# Sixteen-letter chemistry aside: tuning a minibinder against a Nocardia lectin domain

The target is a ricin B lectin domain-containing protein from Nocardia.

Target sequence: MVIRSRERIGGIMTSSSGMYRILNDGTPPVGISYTRPAWQQVFLGGPVIGWAVRRVDSKVYSLDIGGYPYTGVVDGNLIATIQQEQEQDQDWLIQYQEAQDAYTITSSSDPSLCWTVESSDSAESIVTVKPLISTKSIPPQYLPSQLWRLESMVE

Starting binder: MAEEGRKLTIEEFREYMEAQLREFLQYIEDFKDIMTPEEYEGMLKAYERLKKNFREIMEDLERRQ

Structure prediction before any mutation:
């Protein structure tokens, strides 16, 4: 879809569970690898890339991946985990940014914090949760590293 | 199989989810000896939740056929 008329994923998402890829600027989908017991670092790459997305309120979603029921934040890094982290890291506001035809993903308990792509010295980019940065313009413009697309995995 | 930008047929998606279930369970069992009993129990509950979620998603997709 080239342009969504003001319809947002948050206002259009069904009440049923859906499976999505989450993408930043055409890079590998956001995912995890099974390398630790109880939690995994979220990064750009797989092989596990299917996110279960469930609406819990207007524009507010629970997101989980790979069998881990929760997301959380440790030292600014987004993780998938079997343990419920602090409340601010459980649910996410997914908001359509019409001017840029993409979504911001912010903490529902602290909307000043958003999913952000971070380059690292290791081979793969990680997903962090850091301050949402925008221009003062109307509409605001957000950094490409803070913008996301969600694509249904199934036809 | 679950590549960037390519949507899966319902059958391809079933195969993806079944592989996911097998991989997750294999991972839990491979790492059992370095988990606390509480962690292992939590991982098994997560596995059962994943199976349930997979079944519900598949039922919804088949209903749309």
């Amino acid at each position: 879809m080239v342009i969504r008329s003001r319809e947002r994923i948050g206002g259009i998402m069904t009440s049923s569970s859906g499976m999505y890829r989450i993408l930043n600027d055409g890079t590998p989908p956001v995912g995890i690898s099974y390398t630790r017991p109880a939690w995994q670092q979220v990064f750009l790459g797989g092989p596990v890339i299917g996110w279960a997305v469930r609406r819990v309120d207007s524009k507010v979603y629970s997101l989980d991946i790979g069998g881990y029921p929760y997301t959380g934040v440790v030292d600014g890094n987004l993780i998938a985990t079997i343990q419920q982290e602090q409340e601010q890291d459980q649910d996410w506001l997914i908001q359509y940014q019409e001017a840029q035809d993409a979504y911001t993903i912010t903490s529902s308990s602290d909307p000043s914090l958003c999913w952000t792509v971070e380059s690292s010295d290791s081979a793969e980019s990680i997903v962090t949760v850091k301050p949402l940065i925008s221009t003062k313009s109307i509409p605001p413009q957000y950094l490409p590293s803070q913008l996301w697309r969600l694509e249904s995995m199934v036809e | 199989m679950a590549e960037e930008g390519r949507k899966l047929t319902i059958e391809e998606f079933r195969e993806y989810m079944e592989a996911q279930l097998r991989e997750f369970l294999q991972y839990i069992e491979d790492f059992k000896d370095i988990m606390t009993p509480e962690e292992y129990e939590g991982m098994l509950k997560a596995y059962e939740r994943l199976k349930k979620n997979f079944r519900e998603i598949m039922e919804d997709l088949e209903r749309r056929q």

All structures and binding effects here were predicted by computer, and none was measured.

## Mutant 1: E23->R and L61->F

Introducing E23->R and L61->F into the binder lowered its predicted affinity. Position 23, in the first helix, still lay against target Y34, and position 61, in the second, still touched target V154. The unchanged contacts explained neither the drop nor which substitution caused it.

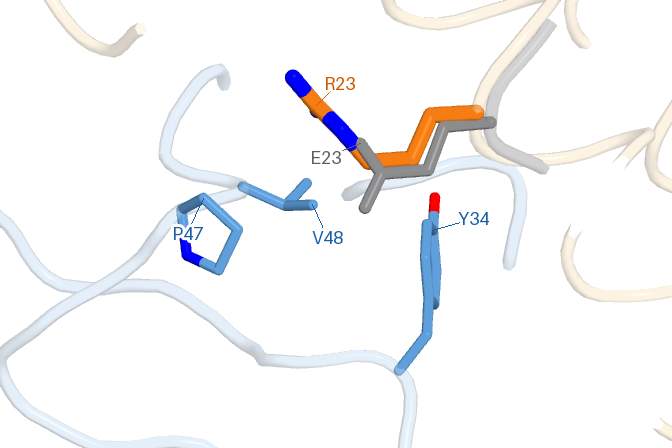
E23->R near target Y34, P47 and V48, with the old side chain gray, the new one orange and target residues blue. In every panel, a dashed line is a polar contact in that particular model; some don't hold up in repeat predictions, and the text doesn't count them.

## Mutant 2: E23->I

The E23->I form was predicted to perform better than the starting binder. Like glutamate, isoleucine rested against target Y34, but its branched hydrocarbon probably suited the aromatic ring better than a charged group did. This became the best design so far.

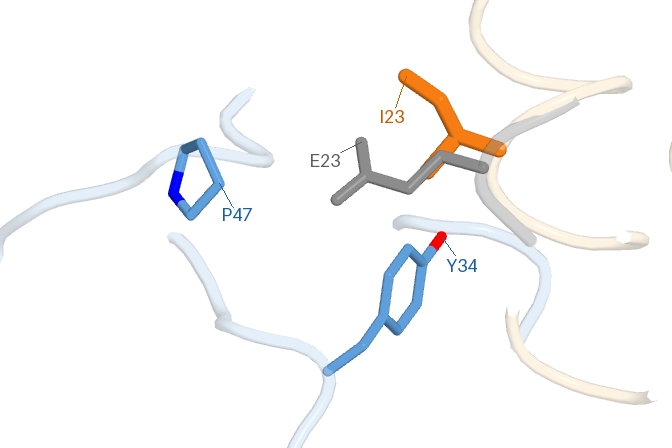
E23->I beside target Y34 and P47.

## Mutant 3: L8->V

The L8->V variant lost heavily on predicted affinity and was dropped. Binder L8, in the opening loop, had formed backbone-to-backbone hydrogen bonds with target M153 and E155. With valine, the complex could not be modelled reliably. A shorter side chain branching next to the backbone may have disturbed that pairing.

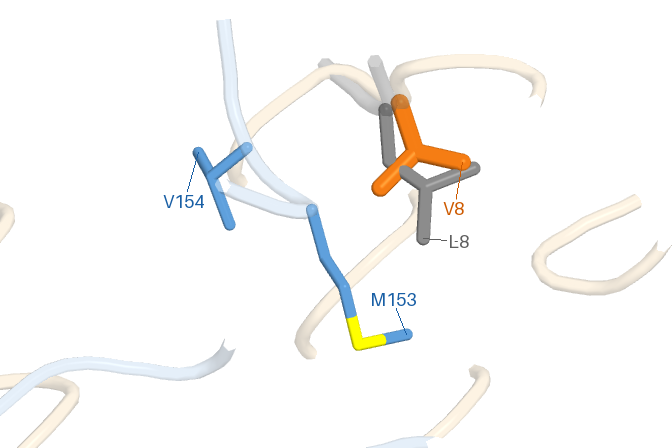
L8->V with target M153 and V154.

## Mutant 4: A2->N

After A2->N, the binder was predicted to hold on about as tightly as the best design so far. Neither residue at this loop position touched the target consistently. Binder M17 gained contact with target M19, but A2->N was not kept.

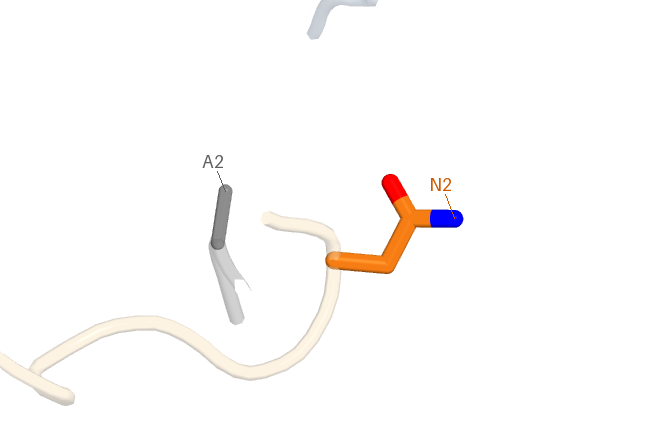
A2->N, with the old binder overlaid on the new pose and no target residue close enough to draw.

## Mutant 5: I23->L and E39->M

For predicted binding, I23->L with E39->M was detrimental. Leucine stayed against target Y34, while methionine, in the second helix, added target P37 to glutamate's contact with A38. Binder E4 lost touch with target P29. Neither substitution could be blamed individually, and both were discarded.

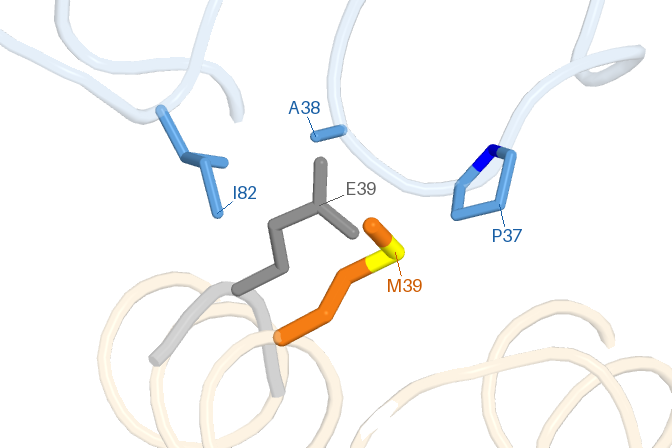
E39->M near target P37, A38 and I82.

## Mutant 6: E4->P and L50->Y

Together, E4->P and L50->Y appeared to boost modelled binding. Proline kept the opening loop against target P29 and may have stiffened it. In the second helix, tyrosine extended leucine's contact with target G67 to G66. Glycines leave the backbone exposed, which can suit a flat ring.

Although binder Y16 lost its hydrogen bond to the target G50 backbone, both substitutions were carried forward, their separate contributions unknown.

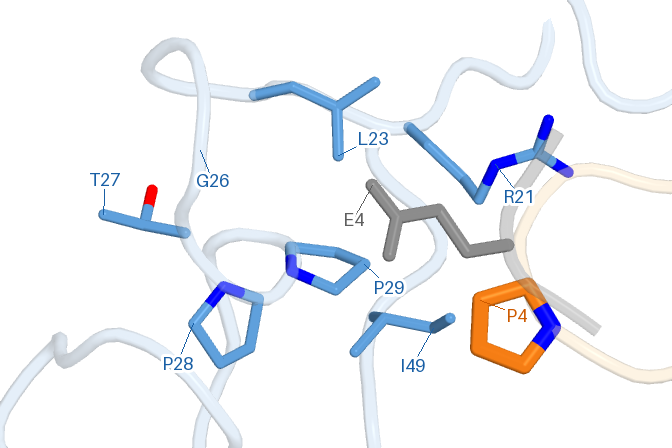
E4->P among target residues including R21, P28 and P29.

## Mutant 7: I23->F and R49->K

Introducing I23->F and R49->K left predicted affinity about the same. Phenylalanine still met target Y34. Lysine, in the second helix, stayed against target P69 but lost arginine's hydrogen bond to target Y70. Gains elsewhere, including a salt bridge from binder K7 to target E7, may have compensated. Neither substitution was kept.

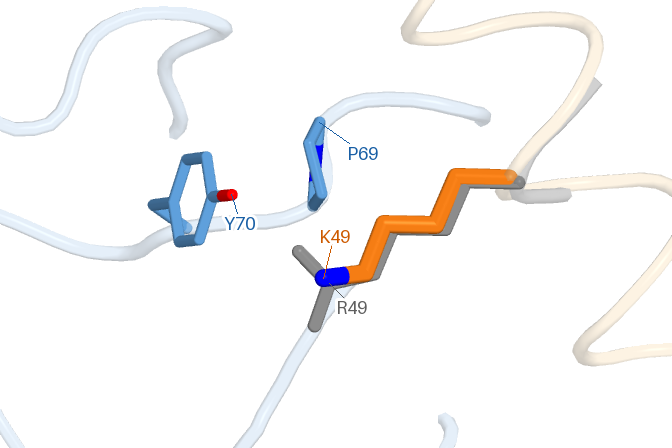
R49->K beside target P69 and Y70.

## Mutant 8: F31->H

The F31->H form was predicted to perform on a par with the best design so far. Neither ring, late in the first helix, made lasting contact with the target in this background. Phenylalanine stayed.

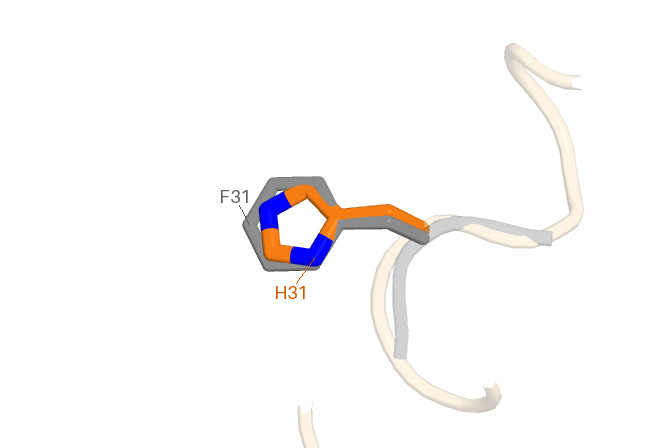
F31->H, with no target residue near enough to show.

## Mutant 9: A2->V

The A2->V variant tied on predicted affinity and was set aside. Position 2 again stayed clear of the interface. Binder P4 lost contact with target P29, suggesting that this contact mattered little.

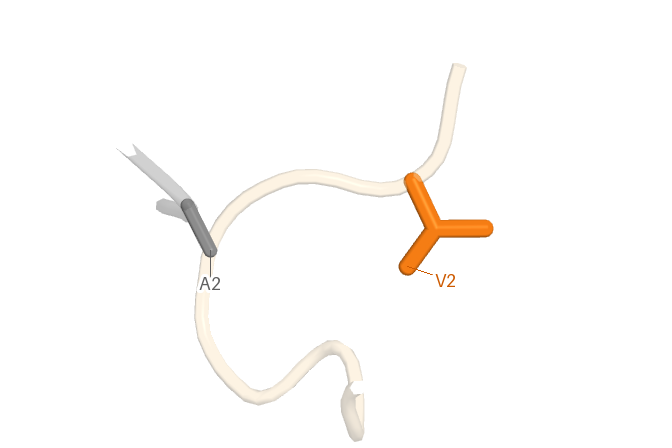
A2->V, with the old binder superimposed on the new pose and no target residue within drawing range.

## Mutant 10: Y27->H and N53->F

After Y27->H and N53->F, the binder was predicted to grip more tightly than the best design so far. In the first helix, histidine kept tyrosine's contact with target Y34 and its hydrogen bond to the target R36 backbone. It no longer leaned against R36, but added a hydrogen bond to target Y68.

In the second helix, asparagine had only grazed target R54 and D64. Phenylalanine spread across target S17, M19, A52 and R54, plausibly covering surface that the small polar residue could not.

Elsewhere, binder Y16 regained its bond to target G50, and binder F31 settled against target T35 and R36. Binder R49 lost its bond to target Y70, and binder I57 left target M19. Both substitutions were carried forward, with the credit undivided.

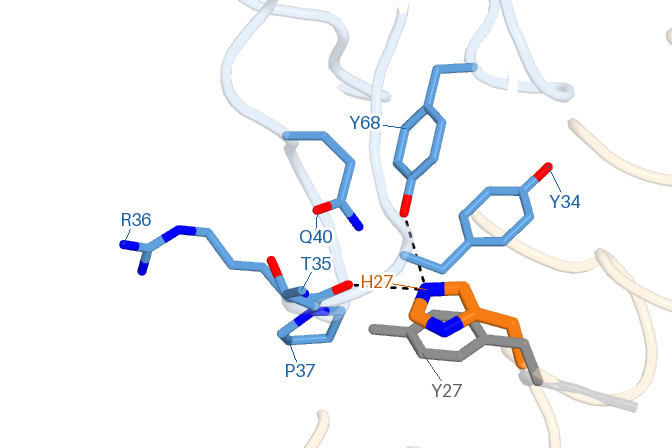
Y27->H among target residues including Y34, R36 and Y68.

## Mutant 11: Y16->W and G42->F

For predicted binding, Y16->W with G42->F was neutral. Tryptophan, in the first helix, touched target M19, G50 and M153 but gave up tyrosine's hydrogen bond to the G50 backbone. Phenylalanine, in the second, reached target I82 and Q83, where glycine had just brushed I82. The added bulk brought no net gain and was not kept.

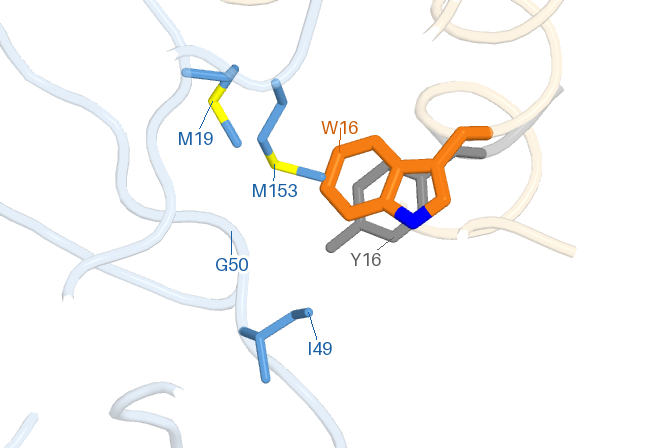
Y16->W near target M19, I49, G50 and M153.

## Mutant 12: F31->K and L61->T

F31->K and L61->T appeared neutral in the model and were not adopted. Phenylalanine had covered target T35, R36 and P37, whereas lysine touched P37 and hydrogen-bonded to the T35 backbone. Binder I34 also reached target P37. Threonine preserved leucine's contact with target V154, suggesting that both sites could tolerate polar residues.

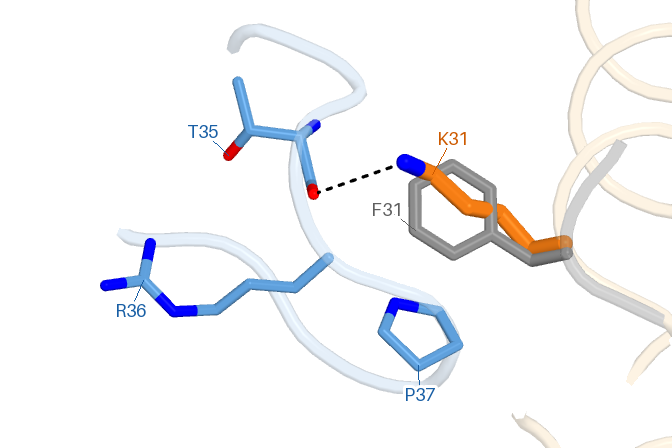
F31->K alongside target T35, R36 and P37.

## Mutant 13: L8->M

Introducing L8->M kept predicted affinity about level. Methionine preserved the backbone bonds to target M153 and E155 and nestled against M153, although binder Y16 lost its bond to target G50. Like leucine, methionine is longer than valine and unbranched beside the backbone, which may explain the tolerance. Leucine stayed.

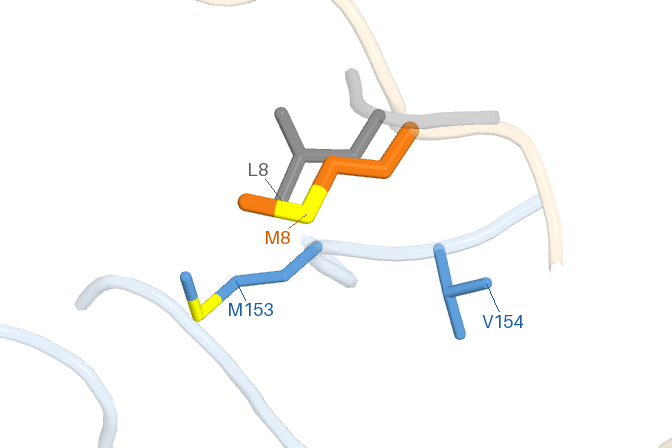
L8->M next to target M153 and V154.

## Mutant 14: K7->H and R49->E

The form with K7->H and R49->E was predicted to match the best design so far. In the opening loop, histidine kept lysine's contact with target E155 and added hydrogen bonds to E155 and the target S152 backbone.

Arginine had touched target P69 and formed a salt bridge with target D64, while sitting near the like-charged target R54. Glutamate disengaged, removing attraction and repulsion alike. These changes may have cancelled out, and neither substitution was kept.

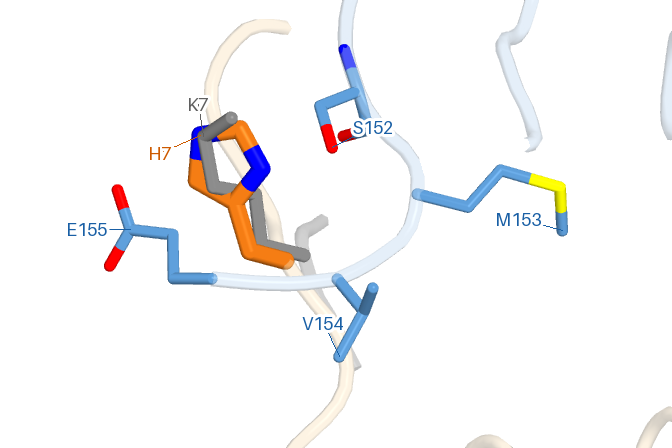
K7->H with target S152, M153, V154 and E155.

## Mutant 15: F13->P and F53->I

The variant with F13->P and F53->I lost on predicted affinity. Proline, which tends to disrupt helices, kept position 13 against target V154 but lost target M19. Isoleucine retained only target R54, giving up S17, M19 and A52.

The opening loop also slipped: binder L8 replaced R6 in bonding to target R21, and binder I10 replaced L8 in pairing with target M153. Either substitution could have been responsible, and both were discarded.

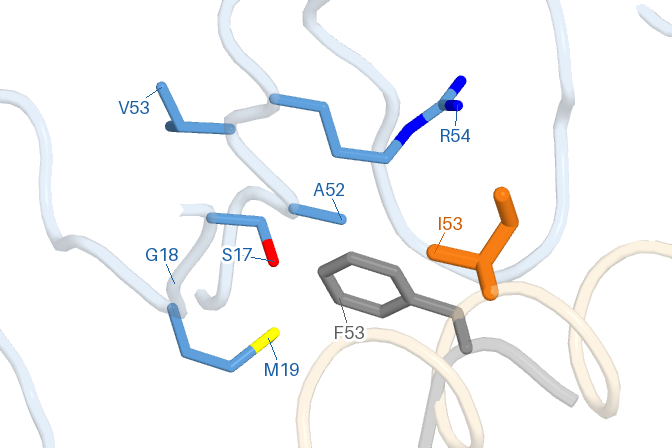
F53->I near target residues including S17, M19, A52 and R54.

## Mutant 16: F31->W and R64->T

After F31->W and R64->T, the binder was predicted to hold on about as tightly as before. Tryptophan added target Y34 to the contacts at position 31, and binder I34 reached target P37. However, binder H27 lost its hydrogen bonds to target R36 and Y68, possibly offsetting those gains. Position 64, near the binder's end, made no stable contact either way. Neither substitution was kept.

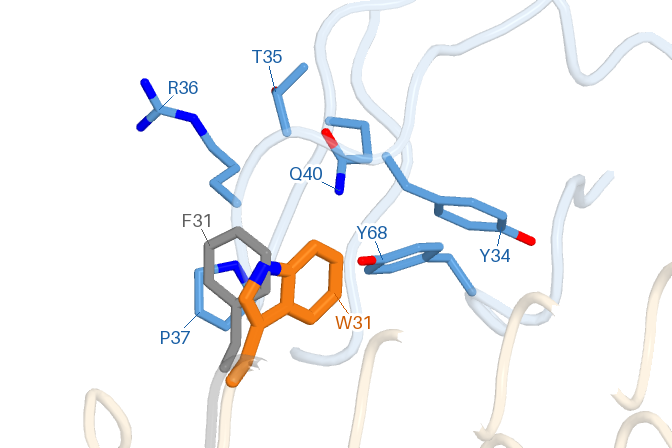
F31->W among target residues including Y34, T35, R36 and P37.

## The best design

Mutant 10 was best overall, carrying E4->P, E23->I, Y27->H, L50->Y and N53->F. It was predicted to bind far better than the starting design, with a confidently modelled interface.

Final binder: MAEPGRKLTIEEFREYMEAQLRIFLQHIEDFKDIMTPEEYEGMLKAYERYKKFFREIMEDLERRQ

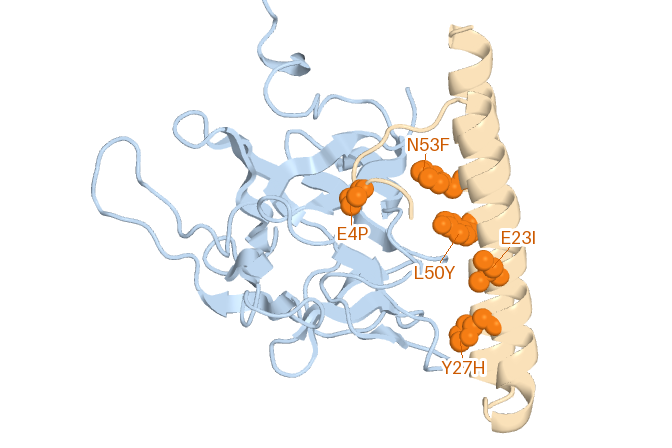
The final complex, with the target pale blue, the binder pale orange and side chains that differ from the start as orange spheres.

## What this target wants

The predictions favor an opening loop whose backbone pairs with target M153 and E155, with leucine or methionine at binder position 8. Nearby, binder F13 and Y16 cover target M19, M153 and V154.

Around target Y34, the favored arrangement is a hydrophobic isoleucine at binder position 23, the ring of F24, and a hydrogen-bonding ring such as H27. Along the second helix, binder M43 meets target P37, Y68 and I82. Aromatics look suitable at position 50, over target G66 and G67, and at 53, over target M19 and A52. H27, Y50 and F53 each arrived with a partner substitution, so their individual value remains uncertain.

Binder positions 2, 31, 49 and 64 appear tolerant. The predictions argue most strongly against valine at 8, and also against the pairs R23 with F61, L23 with M39, and P13 with I53. Extra contact alone did not reliably improve predicted binding.